Q: The target is a thermonuclease family protein from Roseobacteraceae: MVDGDTLWLGRIKVRLNGIDAPERGQPRFAAATRALRDVTRGQVVTRRLNGEKSYDRYIGSCFVGSVDVAAFVIASGNALDCARYSGGRYRSLETQEARRYITQAPYC

The starting binder is a nanobody, numbered sequentially along its chain: QVQLVESGGGLVRTGGSLRLSCAASGSISSPNIAKWYRQAPGLQREWIATIASNGVTGYASSVEGRFTGSRENEETVYLYLNNLEPEDTAVYYCEVHDMETRTLYWGQGTQVTVSS

This is the structural model for those sequences.
């Protein structure tokens, strides 16, 4: 587990597209990291990569069964929708608490 | 149109427990994400729990360890409230986000009152 929007799947790192989780050193970093761990722990995680790669990370979505992992992290108050890349896909899942305490990355 | 109905609220003494239920009047697609909120008098509505379709849960720090969310199926969600304190007095609401249709459903709320 890397942080709230990036995880290891076997030998590859996957950056979850369209989600903006706190970075190391920001408020709620540990909580967001735990949320991603909790939804994936002990589960078969499937991936749908979009063909993009950022240096050492593949970009895409991850699922536990039919549940979009990024949707859970956002819905649990631990990340924000990143509309530039999501098209607003996760916006309705955001919590007021997350909007209060998480500073959105400028590229979102 | 699908509606959510919360139930199970009531008056309980400090230290008591309640089980809240949230039931949909019709089918909700899989996957969906359920949340519980509460609103105490004079305060803003507060997110307290999230339950994914597969039963994975997350909690606000204010209730972690005391409240447990679960679900029976796509249409029925529970919130177990344990070790209740007067500060937990609020109207409790459920919300379900149908991820397939992107439809958001809300319930009307159920009152929980915790006496000293």
């Amino acid at each position: 587990m890397v942080d709230g929007d990036t995880l290891w799947l076997g030998r590859i790192k996957v950056r979850l597209n369209g989600i903006d989780a706190p970075e190391r050193g920001q408020p709620r970093f540990a909580a967001a990291t735990r949320a991603l761990r909790d939804v994936t722990r002990g589960q078969v995680v499937t991936r749908r990569l979009n063909g993009e790669k950022s240096y050492d990370r593949y970009i895409g979505s991850c699922f536990v069964g039919s549940v979009d992992v990024a949707a859970f992290v956002i819905a649990s108050g631990n990340a924000l929708d990143c509309a530039r890349y999501s098209g607003g896909r996760y916006r309705s899942l955001e919590t007021q608490e997350a909007r209060r305490y998480i500073t959105q990355a400028p590229y979102c | 149109q699908v509606q959510l109905v919360e139930s199970g609220g009531g008056l309980v003494r400090t230290g008591g427990s309640l089980r809240l239920s949230c039931a949909a009047s019709g089918s909700i697609s899989s996957p969906n994400i359920a949340k519980w909120y509460r609103q105490a008098p004079g305060l803003q509505r507060e997110w307290i729990a999230t339950i994914a379709s597969n039963g994975v849960t997350g909690y606000a720090s204010s209730v972690e360890g005391r409240f447990t969310g679960s679900r029976e199926n796509e249409e029925t969600v529970y919130l177990y409230l344990n070790n209740l304190e007067p500060e937990d007095t609020a109207v409790y609401y459920c919300e379900v986000h149908d991820m397939e249709t992107r439809t958001l459903y809300w319930g009307q709320g159920t009152q929980v009152t915790v006496s000293s």

A: Every structure and change in binding here is predicted rather than measured.

Q: In the first trial, does the binder gain or lose affinity with I33R and T57I?

A: It loses a great deal of predicted affinity. In CDR1, I33 rests against the target's A71, A75 and L93, while T57 in CDR2 only grazes target F72. The variant cannot be placed reliably. Arginine's charge probably suits that nonpolar patch poorly, though neither mutation is isolated.

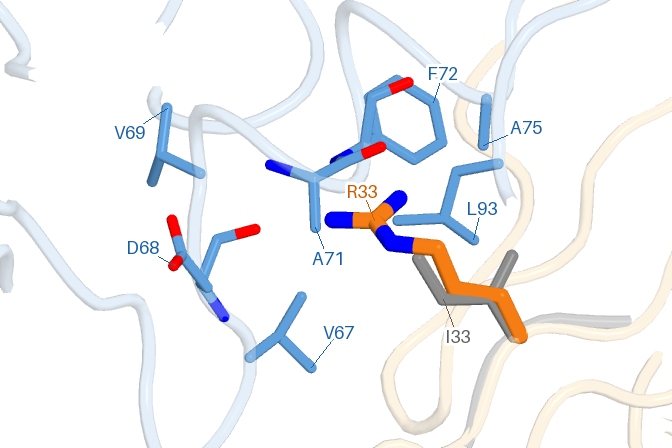
I33R overlaid on the earlier pose, with the old side chain gray, the new orange, and target residues, including A71, A75 and L93, blue. Here and below, any dashes link polar atoms that lie close in one sampled model; a bond that most other predictions lack is treated as absent in the text.

Q: Would you expect I33W with T50D to destabilise the complex?

A: Yes, likely severely. T50 in CDR2 lies against target F72, A75 and S76 and hydrogen-bonds to the A75 backbone. No dependable binding mode emerges. Burying an aspartate there could be costly, and tryptophan may overfill the space I33 occupies.

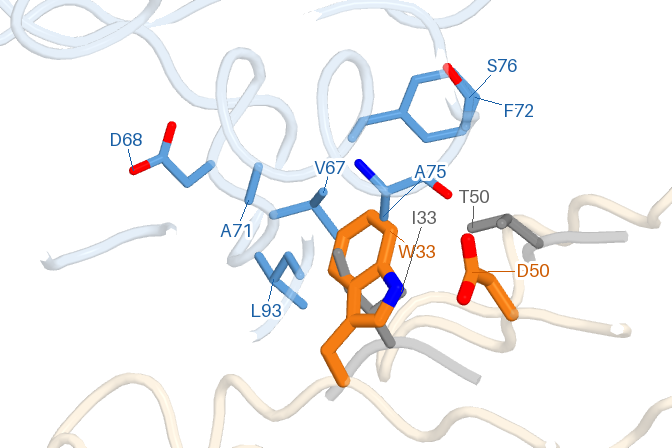
I33W and T50D near target A71, F72, A75, S76 and L93.

Q: Were the binder to carry K35S and G58K, how would it fare?

A: Likely far worse than the baseline. Binder K35 touches target A75 and hydrogen-bonds to the L93 backbone, while G58 skims target F72. The new contacts are uncertain, but serine may be too short for that bond, and lysine may crowd glycine's site.

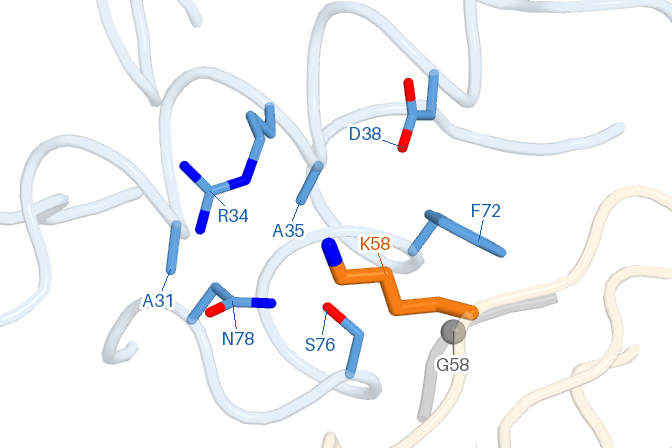
G58K near target R34, D38, F72 and S76.

Q: Is I33Q with V56A affinity-enhancing, affinity-reducing or neutral?

A: It is predicted to be strongly affinity-reducing. V56 in CDR2 covers target V39 and F72, and the variant finds no convincing placement. Both mutations remove hydrophobic surface, a plausible cause.

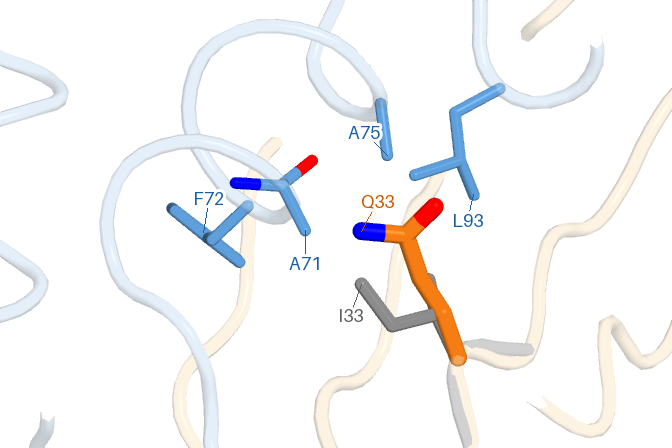
I33Q overlaid on the earlier pose, beside target A71, F72, A75 and L93.

Q: Does S53N gain or lose affinity?

A: Neither; predicted affinity is about unchanged. This CDR2 serine brushes target V67, and asparagine brushes S66 as well. Elsewhere, binder W47 gains target G77 and binder P31 loses target V67. Position 53 seems peripheral, and the starting design remains the baseline.

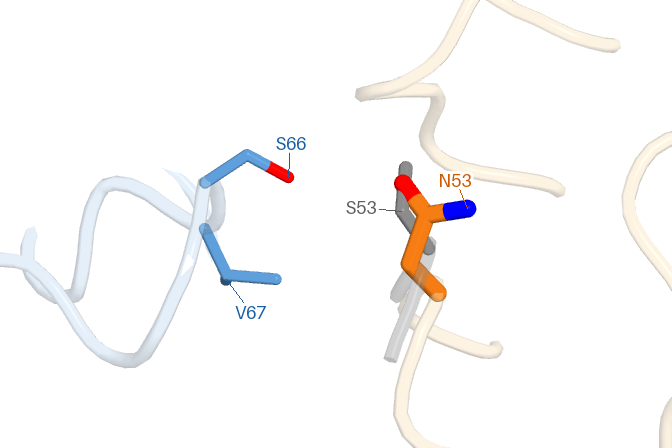
S53N beside target S66 and V67.

Q: Would I33R with K35L destabilise the complex?

A: Yes, a large destabilisation is expected. The variant's position is unresolved, but leucine's side chain cannot replace lysine's hydrogen bond to target L93, and arginine again brings charge to a nonpolar site. Either could be responsible.

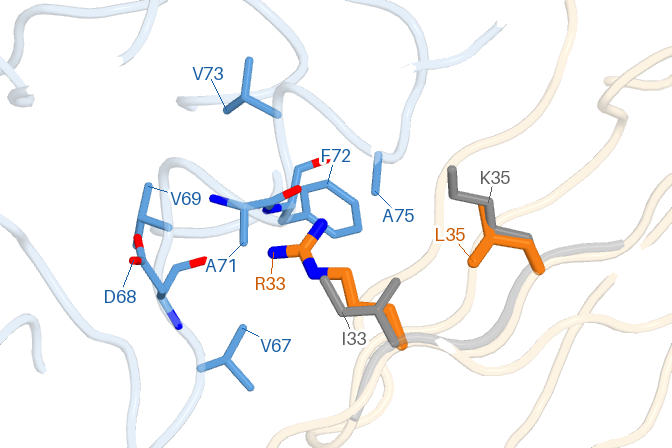
I33R and K35L overlaid on the earlier pose, near target A71, F72 and A75.

Q: How would R102Q fare against the baseline?

A: Likely far better. In CDR3, R102 hydrogen-bonds to the backbone of target G88, whereas glutamine only skims target R89 and S92. Binder H97 settles against target S92, and binder P31 leaves target V67. These contacts hardly explain so large a gain, though removing a positive charge near R89 may ease repulsion. R102Q joins the baseline.

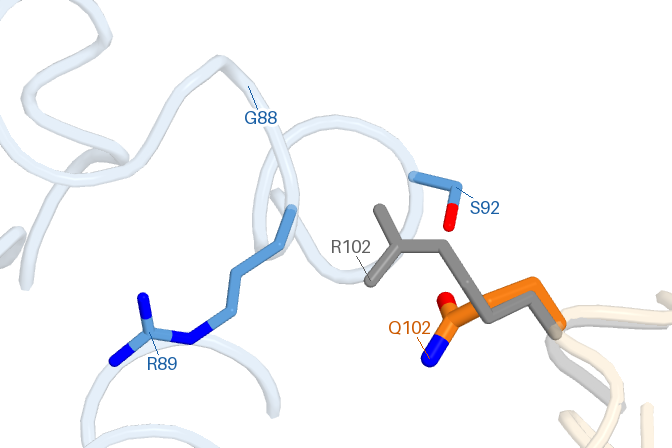
R102Q beside target G88, R89 and S92.

Q: How would you classify V56T with H97F?

A: Neutral, by prediction. T56 keeps valine's contacts with target V39 and F72 and adds D38. In CDR3, F97 still meets target S92 and L93 but lacks histidine's hydrogen bond to S92. Binder I33 loses target A71 and A75, while binder M99 picks up A71. Gains and losses may cancel, and the pair is not kept.

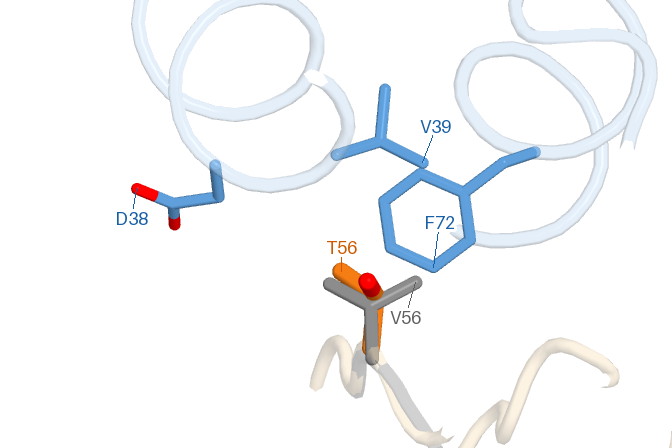
V56T beside target D38, V39 and F72.

Q: Does V56T with T57A gain or lose affinity?

A: It gains predicted affinity. T56 again adds target D38 to V39 and F72, and position 57 grazes F72 both before and after. Threonine has valine's branched shape plus a hydroxyl, which may suit a hydrophobic patch with an acidic edge. Neither mutation is tried alone, and both enter the baseline.

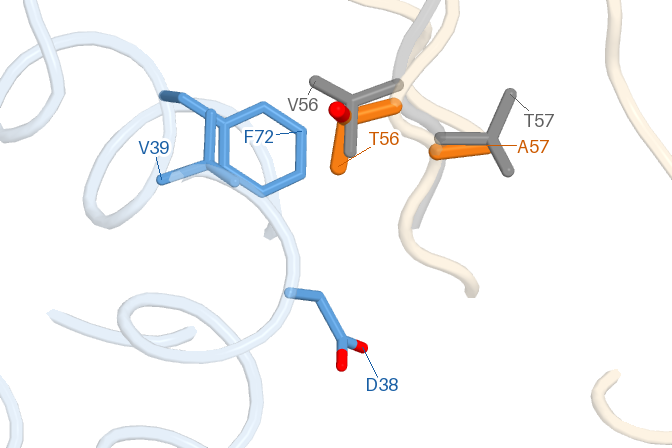
V56T and T57A with target D38, V39 and F72.

Q: Would you expect T50I with N54Y to destabilise the complex?

A: Yes, likely by a wide margin. N54 in CDR2 leans on target V67, and the variant has no trustworthy arrangement. Isoleucine lacks a hydroxyl to bond with the target's A75 backbone, and tyrosine may be too bulky at 54.

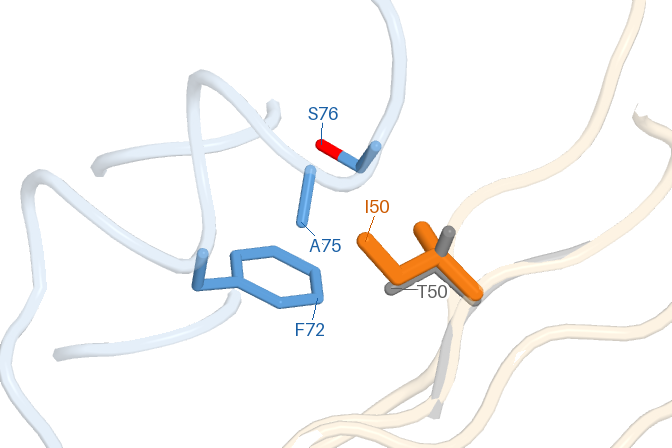
T50I overlaid on the earlier pose, against target F72, A75 and S76.

Q: How would the baseline fare with only H97F added?

A: Likely worse. In this baseline H97 contacts just target L93, and phenylalanine adds S92. Binder E64 gains a salt bridge to target R34 and binder M99 reaches target A71, but binder I33 loses target A71 and A75, and binder W47 loses target G77. The disturbed packing may outweigh the additions.

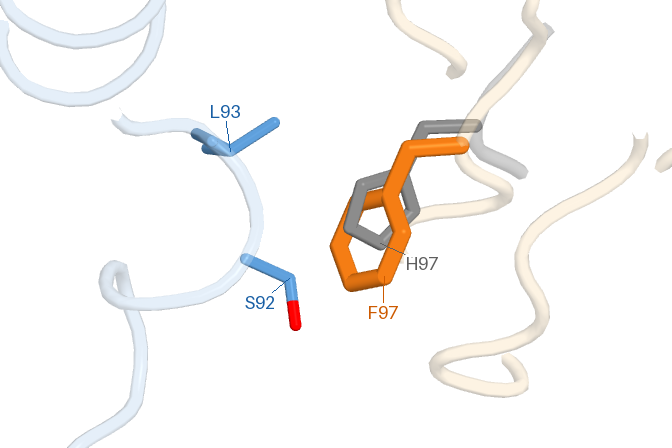
H97F beside target S92 and L93.

Q: Is T56N enhancing, reducing or neutral?

A: Affinity-reducing, as modelled. Asparagine hydrogen-bonds to the backbone of target D38, V39 and R41 and still touches V39, but gives up threonine's contact with F72. Binder T50 gains a bond to target S76, yet binder I33 loses target L93, and binder W47 loses target G77 and T95. Extra hydrogen bonds apparently do not repay the lost packing.

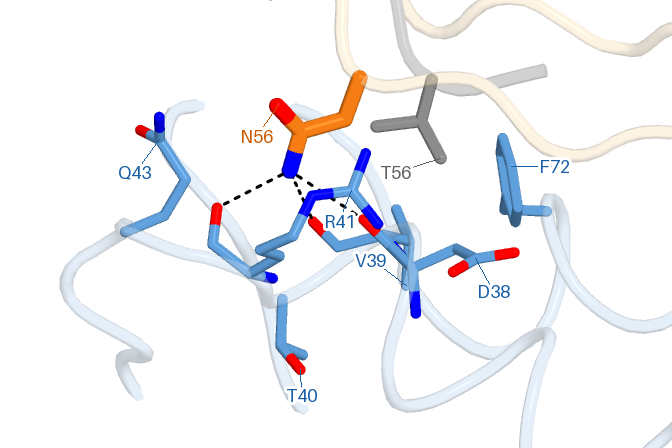
T56N among target D38, V39, R41 and F72.

Q: Does N54G with H97F gain or lose affinity?

A: It is predicted to lose heavily. Glycine gives up asparagine's contact with target V67, while F97 adds target S92 to L93. Binder A52 and M99 gain target V67 and A71 respectively, but binder T56 loses target D38 and M99 loses target L93. The drop exceeds that of H97F alone, suggesting N54 matters, through its contact or by restraining the loop.

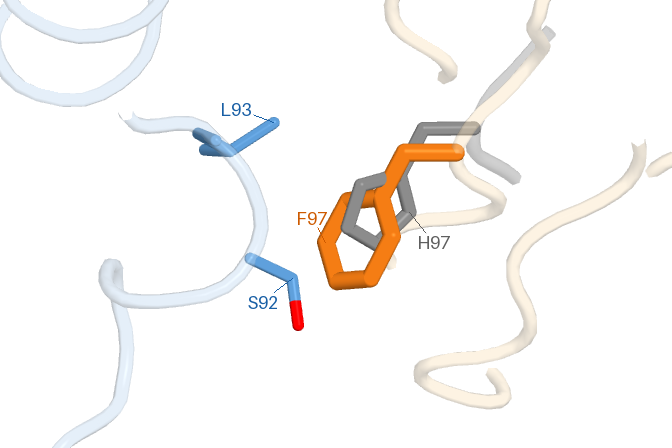
H97F with target S92 and L93.

Q: Would A57E destabilise the complex?

A: Yes, likely greatly. Glutamate, like alanine, only brushes target F72, so its own contacts explain little. Binder A52 trades target F72 for V67, and binder W47 loses target G77 and E97. The longer, charged side chain may shift how CDR2 sits.

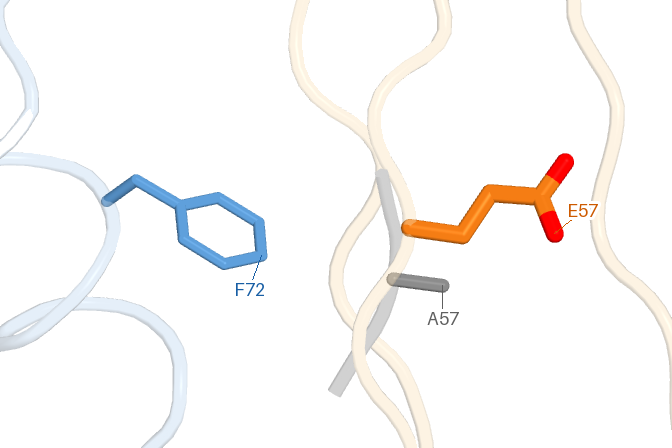
A57E beside target F72.

Q: Were the binder to carry T50W, how would it compare?

A: Likely far worse than the baseline. Threonine fits closely against target F72, A75 and S76, and no credible complex emerges with tryptophan. The large ring probably cannot fit against that helix or preserve the bond to A75.

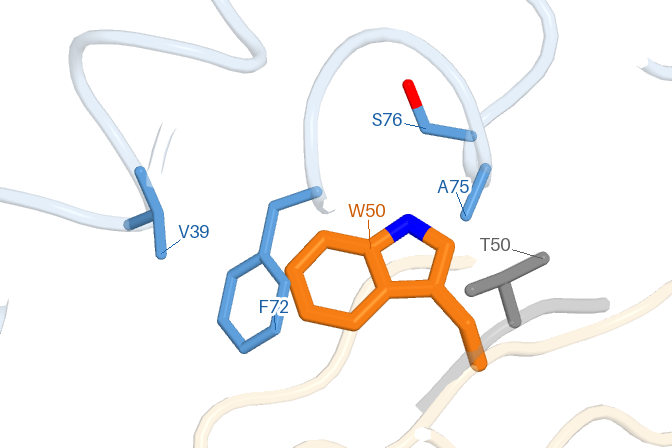
T50W near target V39, F72, A75 and S76.

Q: How would you classify H97F with L104A?

A: Neutral in predicted affinity. F97 again adds target S92 to L93, while position 104 in CDR3 makes no lasting target contact as either residue. Since H97F alone is worse, L104A seems to compensate, though the contacts do not show how. Neither is kept.

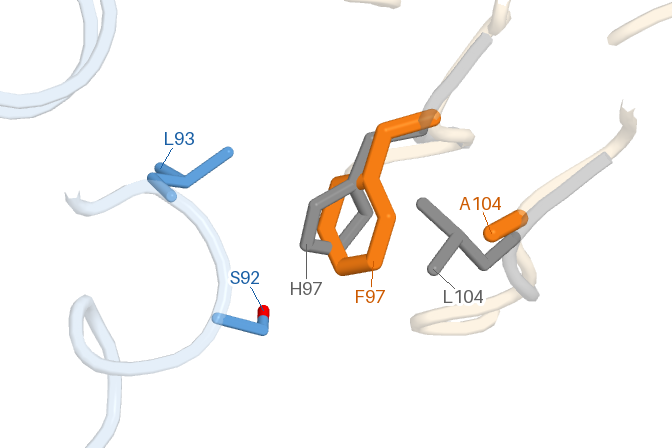
H97F and L104A with target S92 and L93.

Q: Which design is best overall?

A: The one carrying V56T, T57A and R102Q. It is predicted to bind far better than the start, with moderate confidence in its modelled interface: QVQLVESGGGLVRTGGSLRLSCAASGSISSPNIAKWYRQAPGLQREWIATIASNGTAGYASSVEGRFTGSRENEETVYLYLNNLEPEDTAVYYCEVHDMETQTLYWGQGTQVTVSS

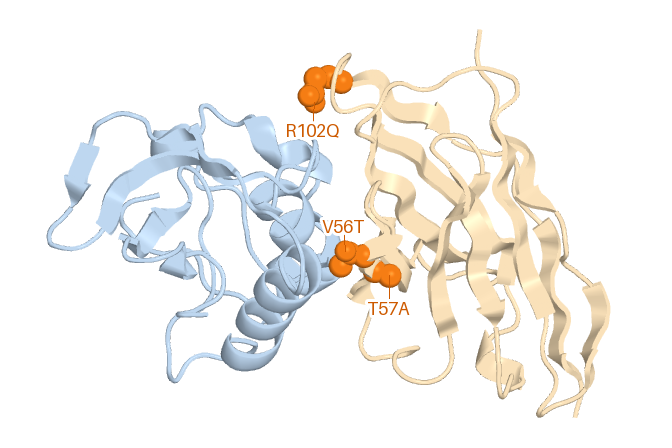
The final complex, with the target pale blue, the binder pale orange, and the V56T, T57A and R102Q side chains as orange spheres.

Q: What does this target want from a binder?

A: The predictions favor close packing over the target's F72, A75 and S76 helix and nearby L93. On the binder, that means a medium hydrophobic side chain at I33, with K35 and a small, hydroxyl-bearing T50 bonding to the target backbone. Framework W47, along with A52, N54, H97 and M99, extends the contact surface. The evidence for positions 33, 35 and 54 comes only from paired mutations.

They also favor threonine at binder position 56 together with alanine at 57, and above all glutamine over arginine at 102. They disfavor bulk at 50, glutamate at 57, asparagine at 56, phenylalanine alone at 97, and probably polar or oversized residues at 33. New hydrogen bonds or salt bridges appear to be a poor trade when I33 and W47 lose their packing.